An arginine on one helix of the Heavy metal-associated domain protein from Eubacteriales lay between the two chains of the starting antibody Fv, hydrogen-bonded to the light-chain backbone and resting against a heavy-chain leucine. The same helix presented small alanines and a glutamine toward one end and lysines toward the other. All structures and binding outcomes described here were computed, not measured.

Target sequence: MKQYNITGMSCAACQARVEKAVSKLPGVSDCSVSLLTNSMGVEGSANSSDIINAVENAGYGASLRGDGQKSKDNTGTFSQSFSEAEEALKDKETPLLKKGL

Starting design: VH: QVQLQESGPGLVKPSQTLSLTCSFSGFSLTDSDVAVGWIRQPSGKGLEWLAHIFYNDDIVYNPSLKSRLTISKDTSKNQVSLKITSVTAADTAVYFCARLASVRLSFDSWGQGTLVTVSS VL: DIQMTQSTSSLSASVGDRVTITCRASQSIGDDLNWYQQKPGKAVKLLIYWASSLQSGVPSRFSGSGSGTDYTLTISSLQQEDFATYFCQQDYDLAFTFGQGTKLEIK

Predicted complex (target, then binder):
């Protein structure tokens, strides 16, 4: 099981969409996302780059967690939150997170 | 075995508040992979999603009805409630509660529905 | 708001027929589409999720296909218990919407 840090995930609806994006990948046998720790555990044979790409295509940030590695949470690859997506539903086009634009 | 059961007033007068309760068993709304939602169906018409609530009290409402809807849960009783304020004849429908499988974003178990009629 | 359109409101067919029910989204929704079956007096039943994935316990004669804006539900050999109303529903937006339904009737 490999662990990932997730950024841009602020609500349970966001959590569900990250889990959906990863669970659809070939070779993923289990996916567990924690809103409390902003993290994701993935079991199976899928490689980490495909997992990170799936999360990023869903509109969130992901990085592989390693022992002793420092996360670079400050770099400028942020996804818009579901809060912004909910605002978009009211006033704008469809949510950016799902559109992959 | 997952089961959901709706209960409601049957008849509500216009301008009043409609209150519905979903009682469920076979799962707990403490799990992060489920939510409970409400869908309605006017007679001879299609389905309209109303709202759903997650384990942590995060809520999504149908934006066209949001100003009139309140969803809440009582995790210890395995219940989810919906209130609709200022009802009119347009709110006459069969009301369903259903479990949302969060990973799939699909309603994978439904109650039998309860009819609510808004009439003076 | 994403509109889901089922252009056929009613369809007549016989046991053993291959039946196709269509659903169109007002914009691209990828594979964020679910199919449901409704029979009078019964709980609504999930058939297909992720556009083409078969829900556990659903007979293999049911299949889903499509992506983008056009989706189909296919019943490869219609059985008597399959006469029902079928709904598509998108989960692409936070605001879920359903198609109007297609009633499948005995010919």
């Amino acid at each position: 099981m490999k662990q990932y840090n997730i950024t841009g995930m602020s609500c349970a609806a966001c959590q569900a969409r990250v889990e959906k994006a990863v669970s659809k990948l070939p070779g993923v046998s289990d996916c567990s996302v924690s809103l409390l720790t902003n993290s994701m555990g993935v079991e199976g044979s899928a490689n980490s780059s495909d997992i990170i790409n799936a999360v990023e295509n869903a509109g969130y940030g992901a990085s592989l967690r390693g022992d002793g590695q420092k996360s670079k949470d400050n770099t400028g690859t942020f996804s818009q939150s579901f809060s912004e997506a909910e605002e978009a539903l009211k006033d704008k086009e469809t949510p950016l997170l799902k559109k992959g634009l | 075995q997952v089961q959901l059961q709706e209960s409601g007033p049957g008849l509500v007068k216009p301008s009043q508040t409609l209150s519905l309760t979903c009682s469920f068993s076979g799962f707990s709304l403490t799990d992060s992979d489920v939510a409970v939602g409400w869908i309605r169906q006017p007679s001879g018409k299609g389905l309209e999603w109303l709202a759903h609530i997650f384990y942590n009290d995060d809520i999504v409402y149908n934006p066209s009805l949001k100003s009139r809807l309140t969803i809440s849960k009582d995790t210890s009783k395995n219940q989810v409630s919906l209130k609709i304020t200022s009802v009119t004849a347009a709110d006459t429908a069969v009301y369903f509660c259903a479990r949302l499988a969060s990973v799939r974003l699909s309603f994978d178990s439904w109650g039998q529905g309860t009819l609510v009629t808004v009439s003076s | 708001d994403i509109q889901m359109t089922q252009s056929t409101s009613s369809l007549s067919a016989s046991v053993g027929d291959r039946v196709t029910i269509t659903c169109r989204a007002s914009q691209s929704i990828g594979d964020d589409l679910n199919w449901y079956q409704q029979k009078p007096g019964k709980a609504v039943k999930l058939l297909i999720y992720w556009a083409s994935s078969l829900q556990s316990g659903v007979p293999s004669r049911f299949s889903g296909s499509g992506s983008g804006t056009d989706y189909t539900l296919t019943i490869s050999s219609l059985q008597q218990e399959d006469f029902a109303t079928y709904f598509c529903q998108q989960d692409y937006d936070l605001a879920f919407t359903f198609g109007q339904g297609t009633k499948l009737e005995i010919k």

Residues were numbered sequentially along each chain, not by an antibody scheme. Each variant was built from and compared with the current lead, initially the starting design.

The first variant changed heavy-chain tyrosine 55 to arginine in CDR-H2, where the tyrosine lay against target Gln15 and hydrogen-bonded to it. Predicted binding was reduced, and the swap was dropped. The variant could not be placed reliably on the target, so its contacts were unknown. A flexible, positive side chain may have been a poor substitute for the ring.

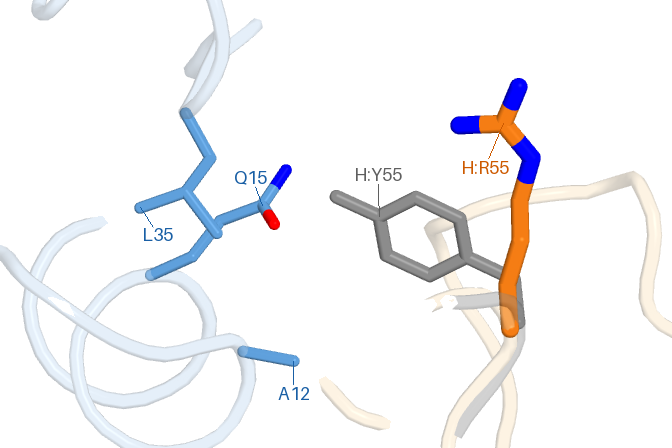
Heavy-chain tyrosine 55 (gray) to arginine (orange), laid onto the earlier pose, with target Ala12, Gln15 and Leu35 in blue. Only one of the repeated predictions is pictured each time, with dashes for its possible hydrogen bonds; the text counts only contacts that most of the models share.

In CDR-L3, light-chain aspartate 91 to glutamate was paired with light-chain tyrosine 92 to tryptophan. Both original residues hydrogen-bonded to target Arg17 through their backbones; Asp91 also formed a salt bridge with target Lys20, and Tyr92 touched target Lys99. The pair was computed to be unfavorable and was set aside. No dependable pose emerged. The larger side chains may have crowded the loop, but neither could be blamed alone.

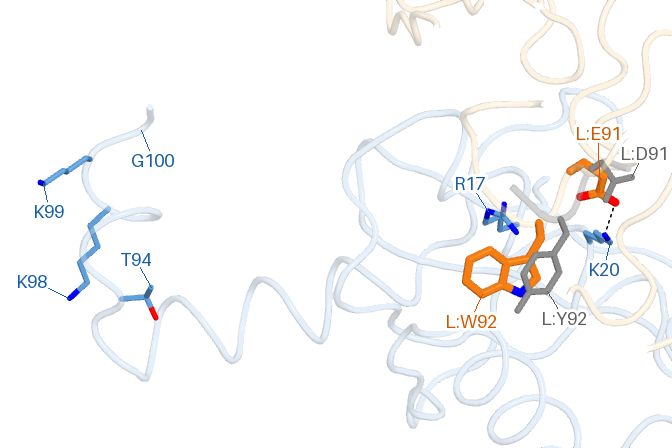
Light-chain aspartate 91 to glutamate and tyrosine 92 to tryptophan, with target residues including Arg17, Lys20 and Lys99.

Heavy-chain aspartate 33 to lysine reversed the charge of a CDR-H1 residue that had no consistent contact with the target. Predicted binding was improved, and this variant became the current lead. Lys33 formed a hydrogen bond to the backbone of target Cys31, in a strand. Lysine probably supplied the reach and the hydrogen-bond donor that aspartate lacked.

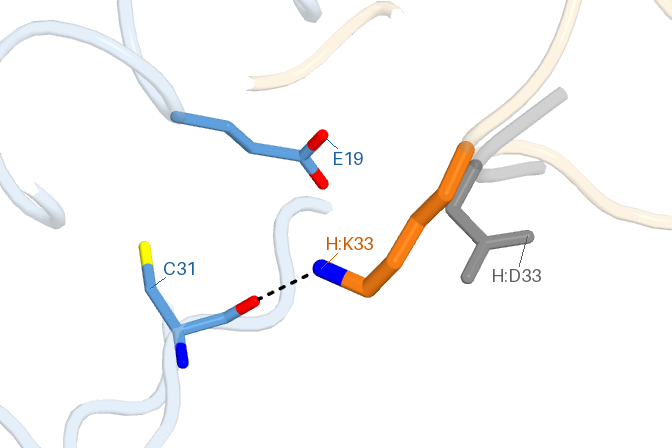
Heavy-chain aspartate 33 to lysine, with target Glu19 and Cys31.

Light-chain leucine 94 to aspartate replaced a CDR-L3 side chain that only grazed target Ala13 and Arg17. The swap was expected to help and was carried forward. Asp94 formed a salt bridge with Arg17, while the pose shifted and light-chain Trp50 lost its packing against target Lys20. The gain plausibly came from giving a negative partner to an arginine already held by the loop's backbone.

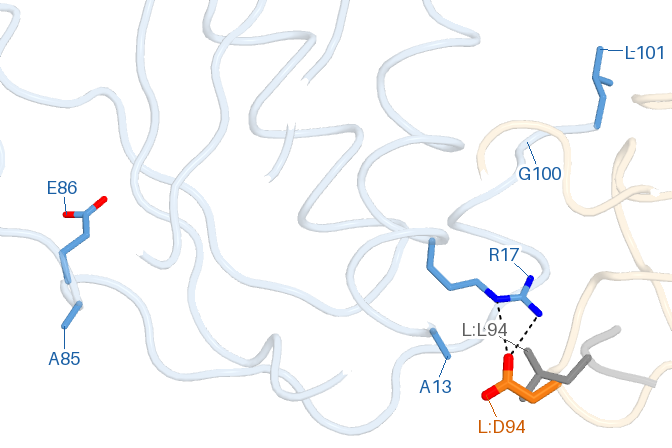
Light-chain leucine 94 to aspartate, with target residues including Ala13 and Arg17.

The next variant combined heavy-chain serine 102 to threonine in CDR-H3 with light-chain aspartate 93 to threonine in CDR-L3. Ser102 had brushed target Ala16, and the Asp93 backbone had hydrogen-bonded to target Arg17. The variant was superior by the score, so both swaps joined the current lead. The pose moved again, with Thr102 lightly touching target Ala16 and Glu19 and Thr93 keeping the backbone bond. These small differences neither explained the gain nor showed which swap produced it.

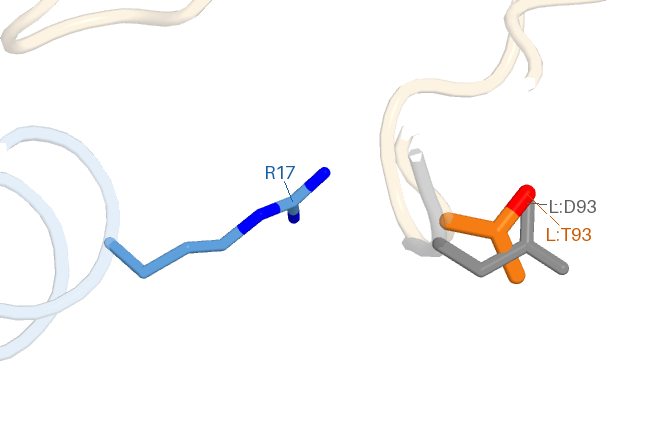
Light-chain aspartate 93 to threonine, with target Arg17.

Heavy-chain arginine 104 to lysine was then tried alongside the reversal of light-chain threonine 93 to aspartate. Arg104, in CDR-H3, had marginal contact with target Lys20, and Thr93 held target Arg17 through its backbone. Predicted binding was essentially unchanged, and the current lead stood. Both new residues kept those contacts, and heavy-chain Thr102 settled against target Ala16. A bond made by the backbone could account for tolerance at position 93, although offsetting effects were possible.

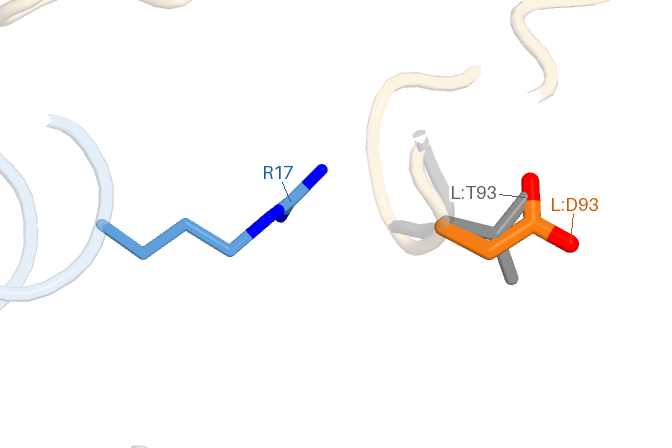
Light-chain threonine 93 to aspartate, with target Arg17 and the earlier binder laid onto the new pose.

Another variant carried heavy-chain tyrosine 55 to threonine and light-chain aspartate 91 to alanine, shortening the partners of target Gln15 and Lys20, respectively. It was predicted to be very harmful and was discarded. Thr55 made no stable contact, and Ala91 kept the backbone bond to target Arg17 but lost the salt bridge. Neighboring contacts rearranged: target Lys20 left heavy-chain Leu105 and met heavy-chain Val103 and light-chain Asp31, while light-chain Asp32 lost a salt bridge with target Lys24. Removing the ring and the charge probably drove the decline, in unknown shares.

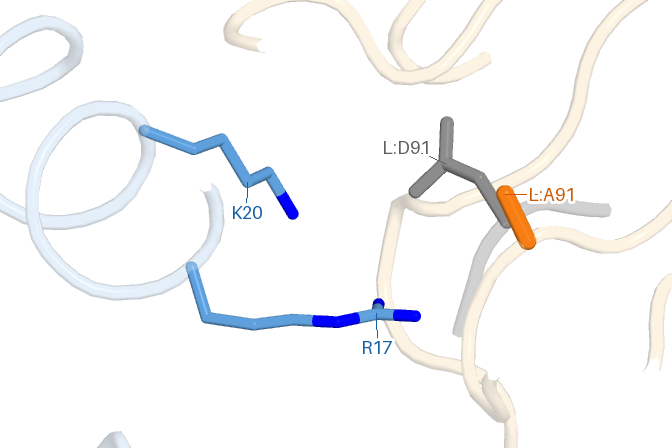
Light-chain aspartate 91 to alanine, with target Arg17 and Lys20.

Heavy-chain threonine 102 to leucine was combined with light-chain aspartate 94 to glycine. Thr102 had skimmed target Ala16 and Glu19, whereas Asp94 had formed a salt bridge with target Arg17. Predicted binding was sharply reduced, and neither swap was kept. Leu102 packed against Ala16, but Gly94 scarcely reached Arg17. A new salt bridge from light-chain Asp91 to Arg17 and a backbone bond from heavy-chain Ser32 to target Gln15 did not compensate. Loss of Asp94 was a likely cause, given its earlier benefit, though the leucine may have contributed.

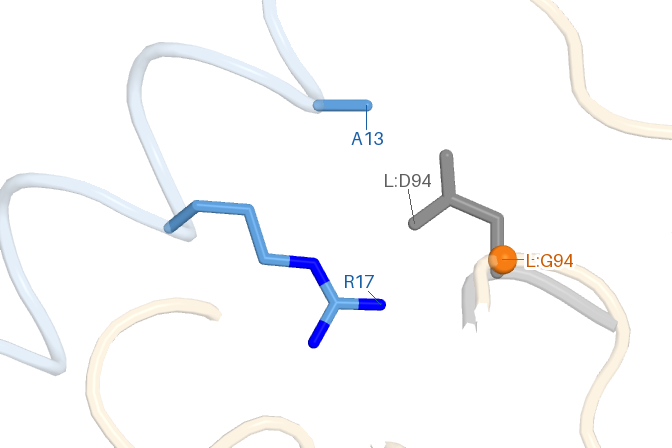
Light-chain aspartate 94 to glycine, with target Ala13 and Arg17.

Heavy-chain valine 103 to tyrosine enlarged a CDR-H3 residue in loose contact with target Glu19, Lys20 and Ser23. The swap was predicted to be harmless but offered no advantage and was not adopted. Tyr103 lay against Glu19, while heavy-chain Asp58 lost its packing with target Cys11, so the changes may have cancelled.

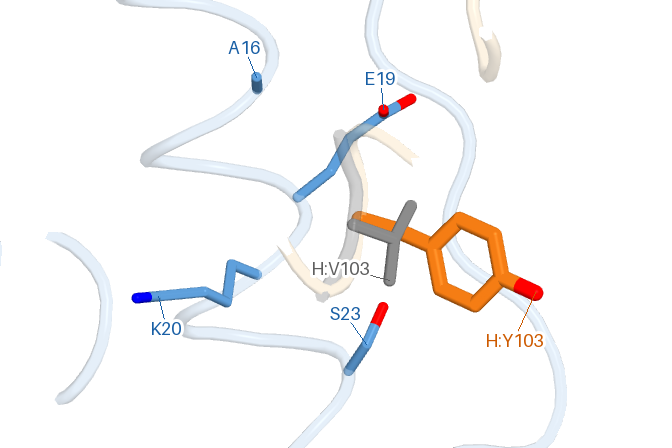
Heavy-chain valine 103 to tyrosine, with target Ala16, Glu19, Lys20 and Ser23.

In CDR-H2, heavy-chain asparagine 56 to methionine altered a residue that just reached target Ala12 and Leu35. This variant was inferior by the score and was dropped. Met56 retained only a glancing contact with Leu35, and heavy-chain Tyr55 gained packing against Ala12. The contacts gave no clear reason for the decline.

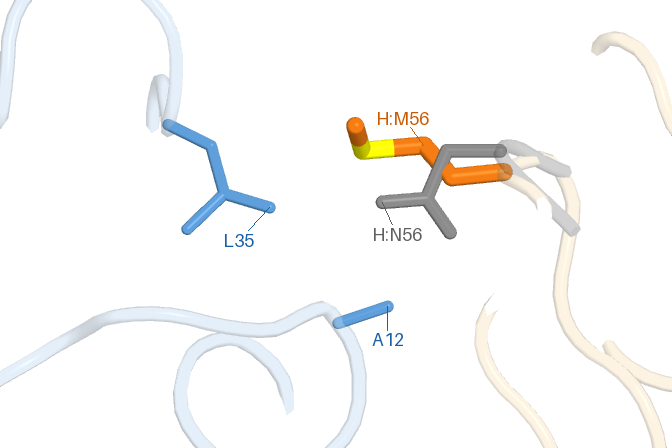
Heavy-chain asparagine 56 to methionine, with target Ala12 and Leu35.

Light-chain threonine 93 to serine removed a methyl group from a residue whose backbone hydrogen-bonded to target Arg17. The swap was computed to be neutral, and threonine stayed. Ser93 made the same bond, consistent with the main chain mattering more than the side chain here.

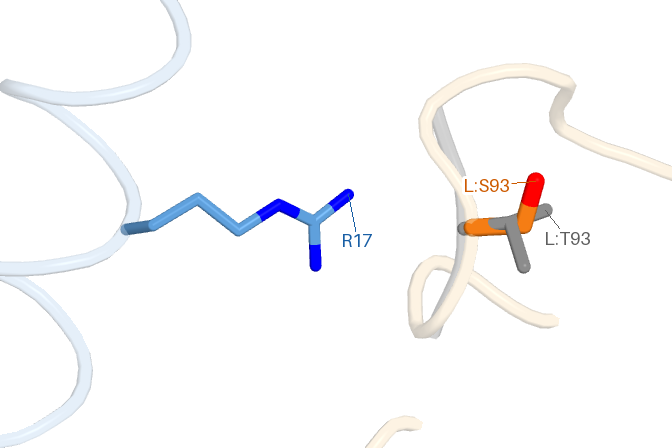
Light-chain threonine 93 to serine, with target Arg17.

Heavy-chain isoleucine 59 to methionine changed a CDR-H2 position with no persistent target contact. Predicted binding was about the same, leaving the current lead in place. Methionine also stayed clear of the target, which probably explained the lack of effect.

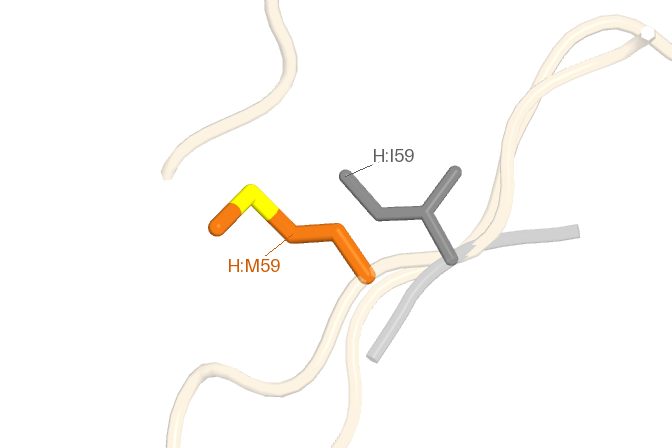
Heavy-chain isoleucine 59 to methionine, with no target residue near enough to draw.

Next to it, heavy-chain aspartate 58 to threonine replaced a residue that sat against target Cys11 and Ala12 and hydrogen-bonded to the Ala12 backbone. The swap was computed to be strongly unfavorable and was rejected. Thr58 made the same contacts, so these did not explain the result. One possibility was that a negative charge suited the start of the helix, where backbone amides are often exposed.

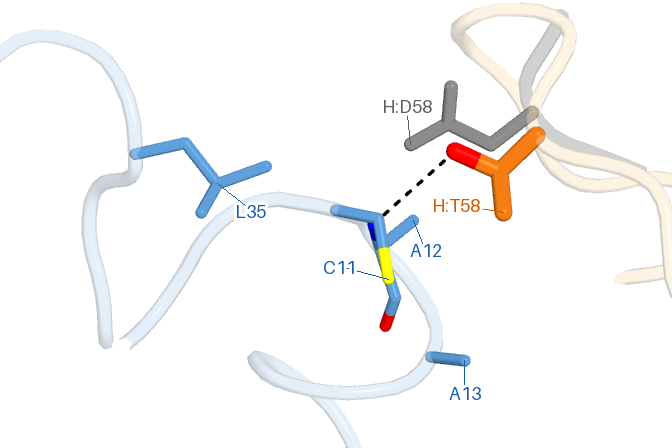
Heavy-chain aspartate 58 to threonine, with target Cys11, Ala12, Ala13 and Leu35.

Heavy-chain phenylalanine 54 to tryptophan enlarged the CDR-H2 ring covering target Ala12 and Ala13. It was expected to hurt considerably, and phenylalanine was retained. Trp54 extended its coverage to target Ala16, and heavy-chain Thr102 gained packing there and a hydrogen bond to target Glu19. Meanwhile, heavy-chain Lys33 switched from the backbone of target Cys31 to that of target Val33. Despite the added contacts, the bulkier ring may have forced a less favorable fit.

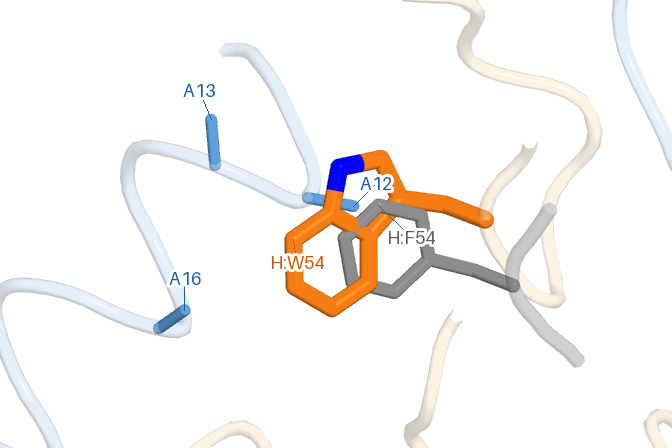
Heavy-chain phenylalanine 54 to tryptophan, with target Ala12, Ala13 and Ala16.

Light-chain aspartate 91 to asparagine neutralized a residue that formed a salt bridge with target Lys20 and a backbone bond to target Arg17. Predicted binding was reduced, and the swap was not kept. Asn91 preserved the backbone bond but offered Lys20 only a hydrogen bond. Because the two side chains are similar in shape, the result suggested that the charge itself mattered.

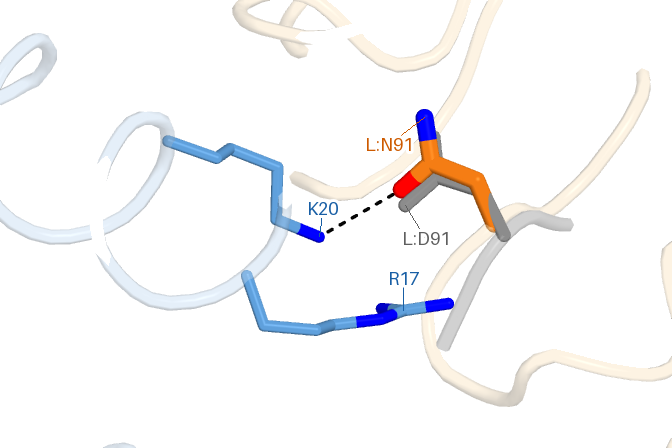
Light-chain aspartate 91 to asparagine, with target Arg17 and Lys20.

The best design overall was the fifth variant, which carried heavy-chain Lys33 and Thr102 and light-chain Thr93 and Asp94. Its predicted binding was greatly improved over the start, and its interface was modelled with confidence.

Final design: VH: QVQLQESGPGLVKPSQTLSLTCSFSGFSLTDSKVAVGWIRQPSGKGLEWLAHIFYNDDIVYNPSLKSRLTISKDTSKNQVSLKITSVTAADTAVYFCARLATVRLSFDSWGQGTLVTVSS VL: DIQMTQSTSSLSASVGDRVTITCRASQSIGDDLNWYQQKPGKAVKLLIYWASSLQSGVPSRFSGSGSGTDYTLTISSLQQEDFATYFCQQDYTDAFTFGQGTKLEIK

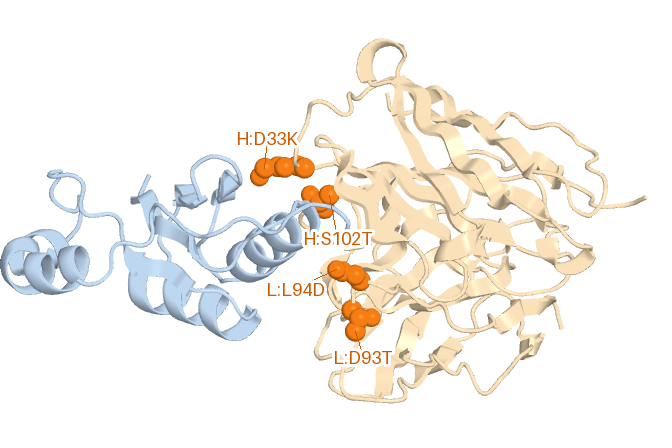
The final complex, with the target in pale blue, the binder in pale orange and side chains that differ from the start as orange spheres.

Overall, the predictions favored an acidic light-chain surface facing the basic residues of the target helix. Light-chain Asp94 paired with target Arg17 and light-chain Asp91 with target Lys20, while the backbone of light-chain residues 91 to 93 also held the arginine. Light-chain Asp31, Asp32 and Trp50 and heavy-chain Leu105 completed this region, which extended to target Lys24, but were never varied. The favored heavy-chain residues were Phe54 over the target alanines, Tyr55 against target Gln15, Asp58 at the start of the helix, and the long donor Lys33 reaching the target strand.

Heavy-chain positions 59, 103 and 104 and light-chain position 93 tolerated the swaps tried. The predictions argued against enlarging heavy-chain Phe54, replacing heavy-chain Tyr55, putting methionine at heavy-chain 56, or giving up the aspartates at heavy-chain 58 and light-chain 91 and 94, even where the replacement kept or added contacts.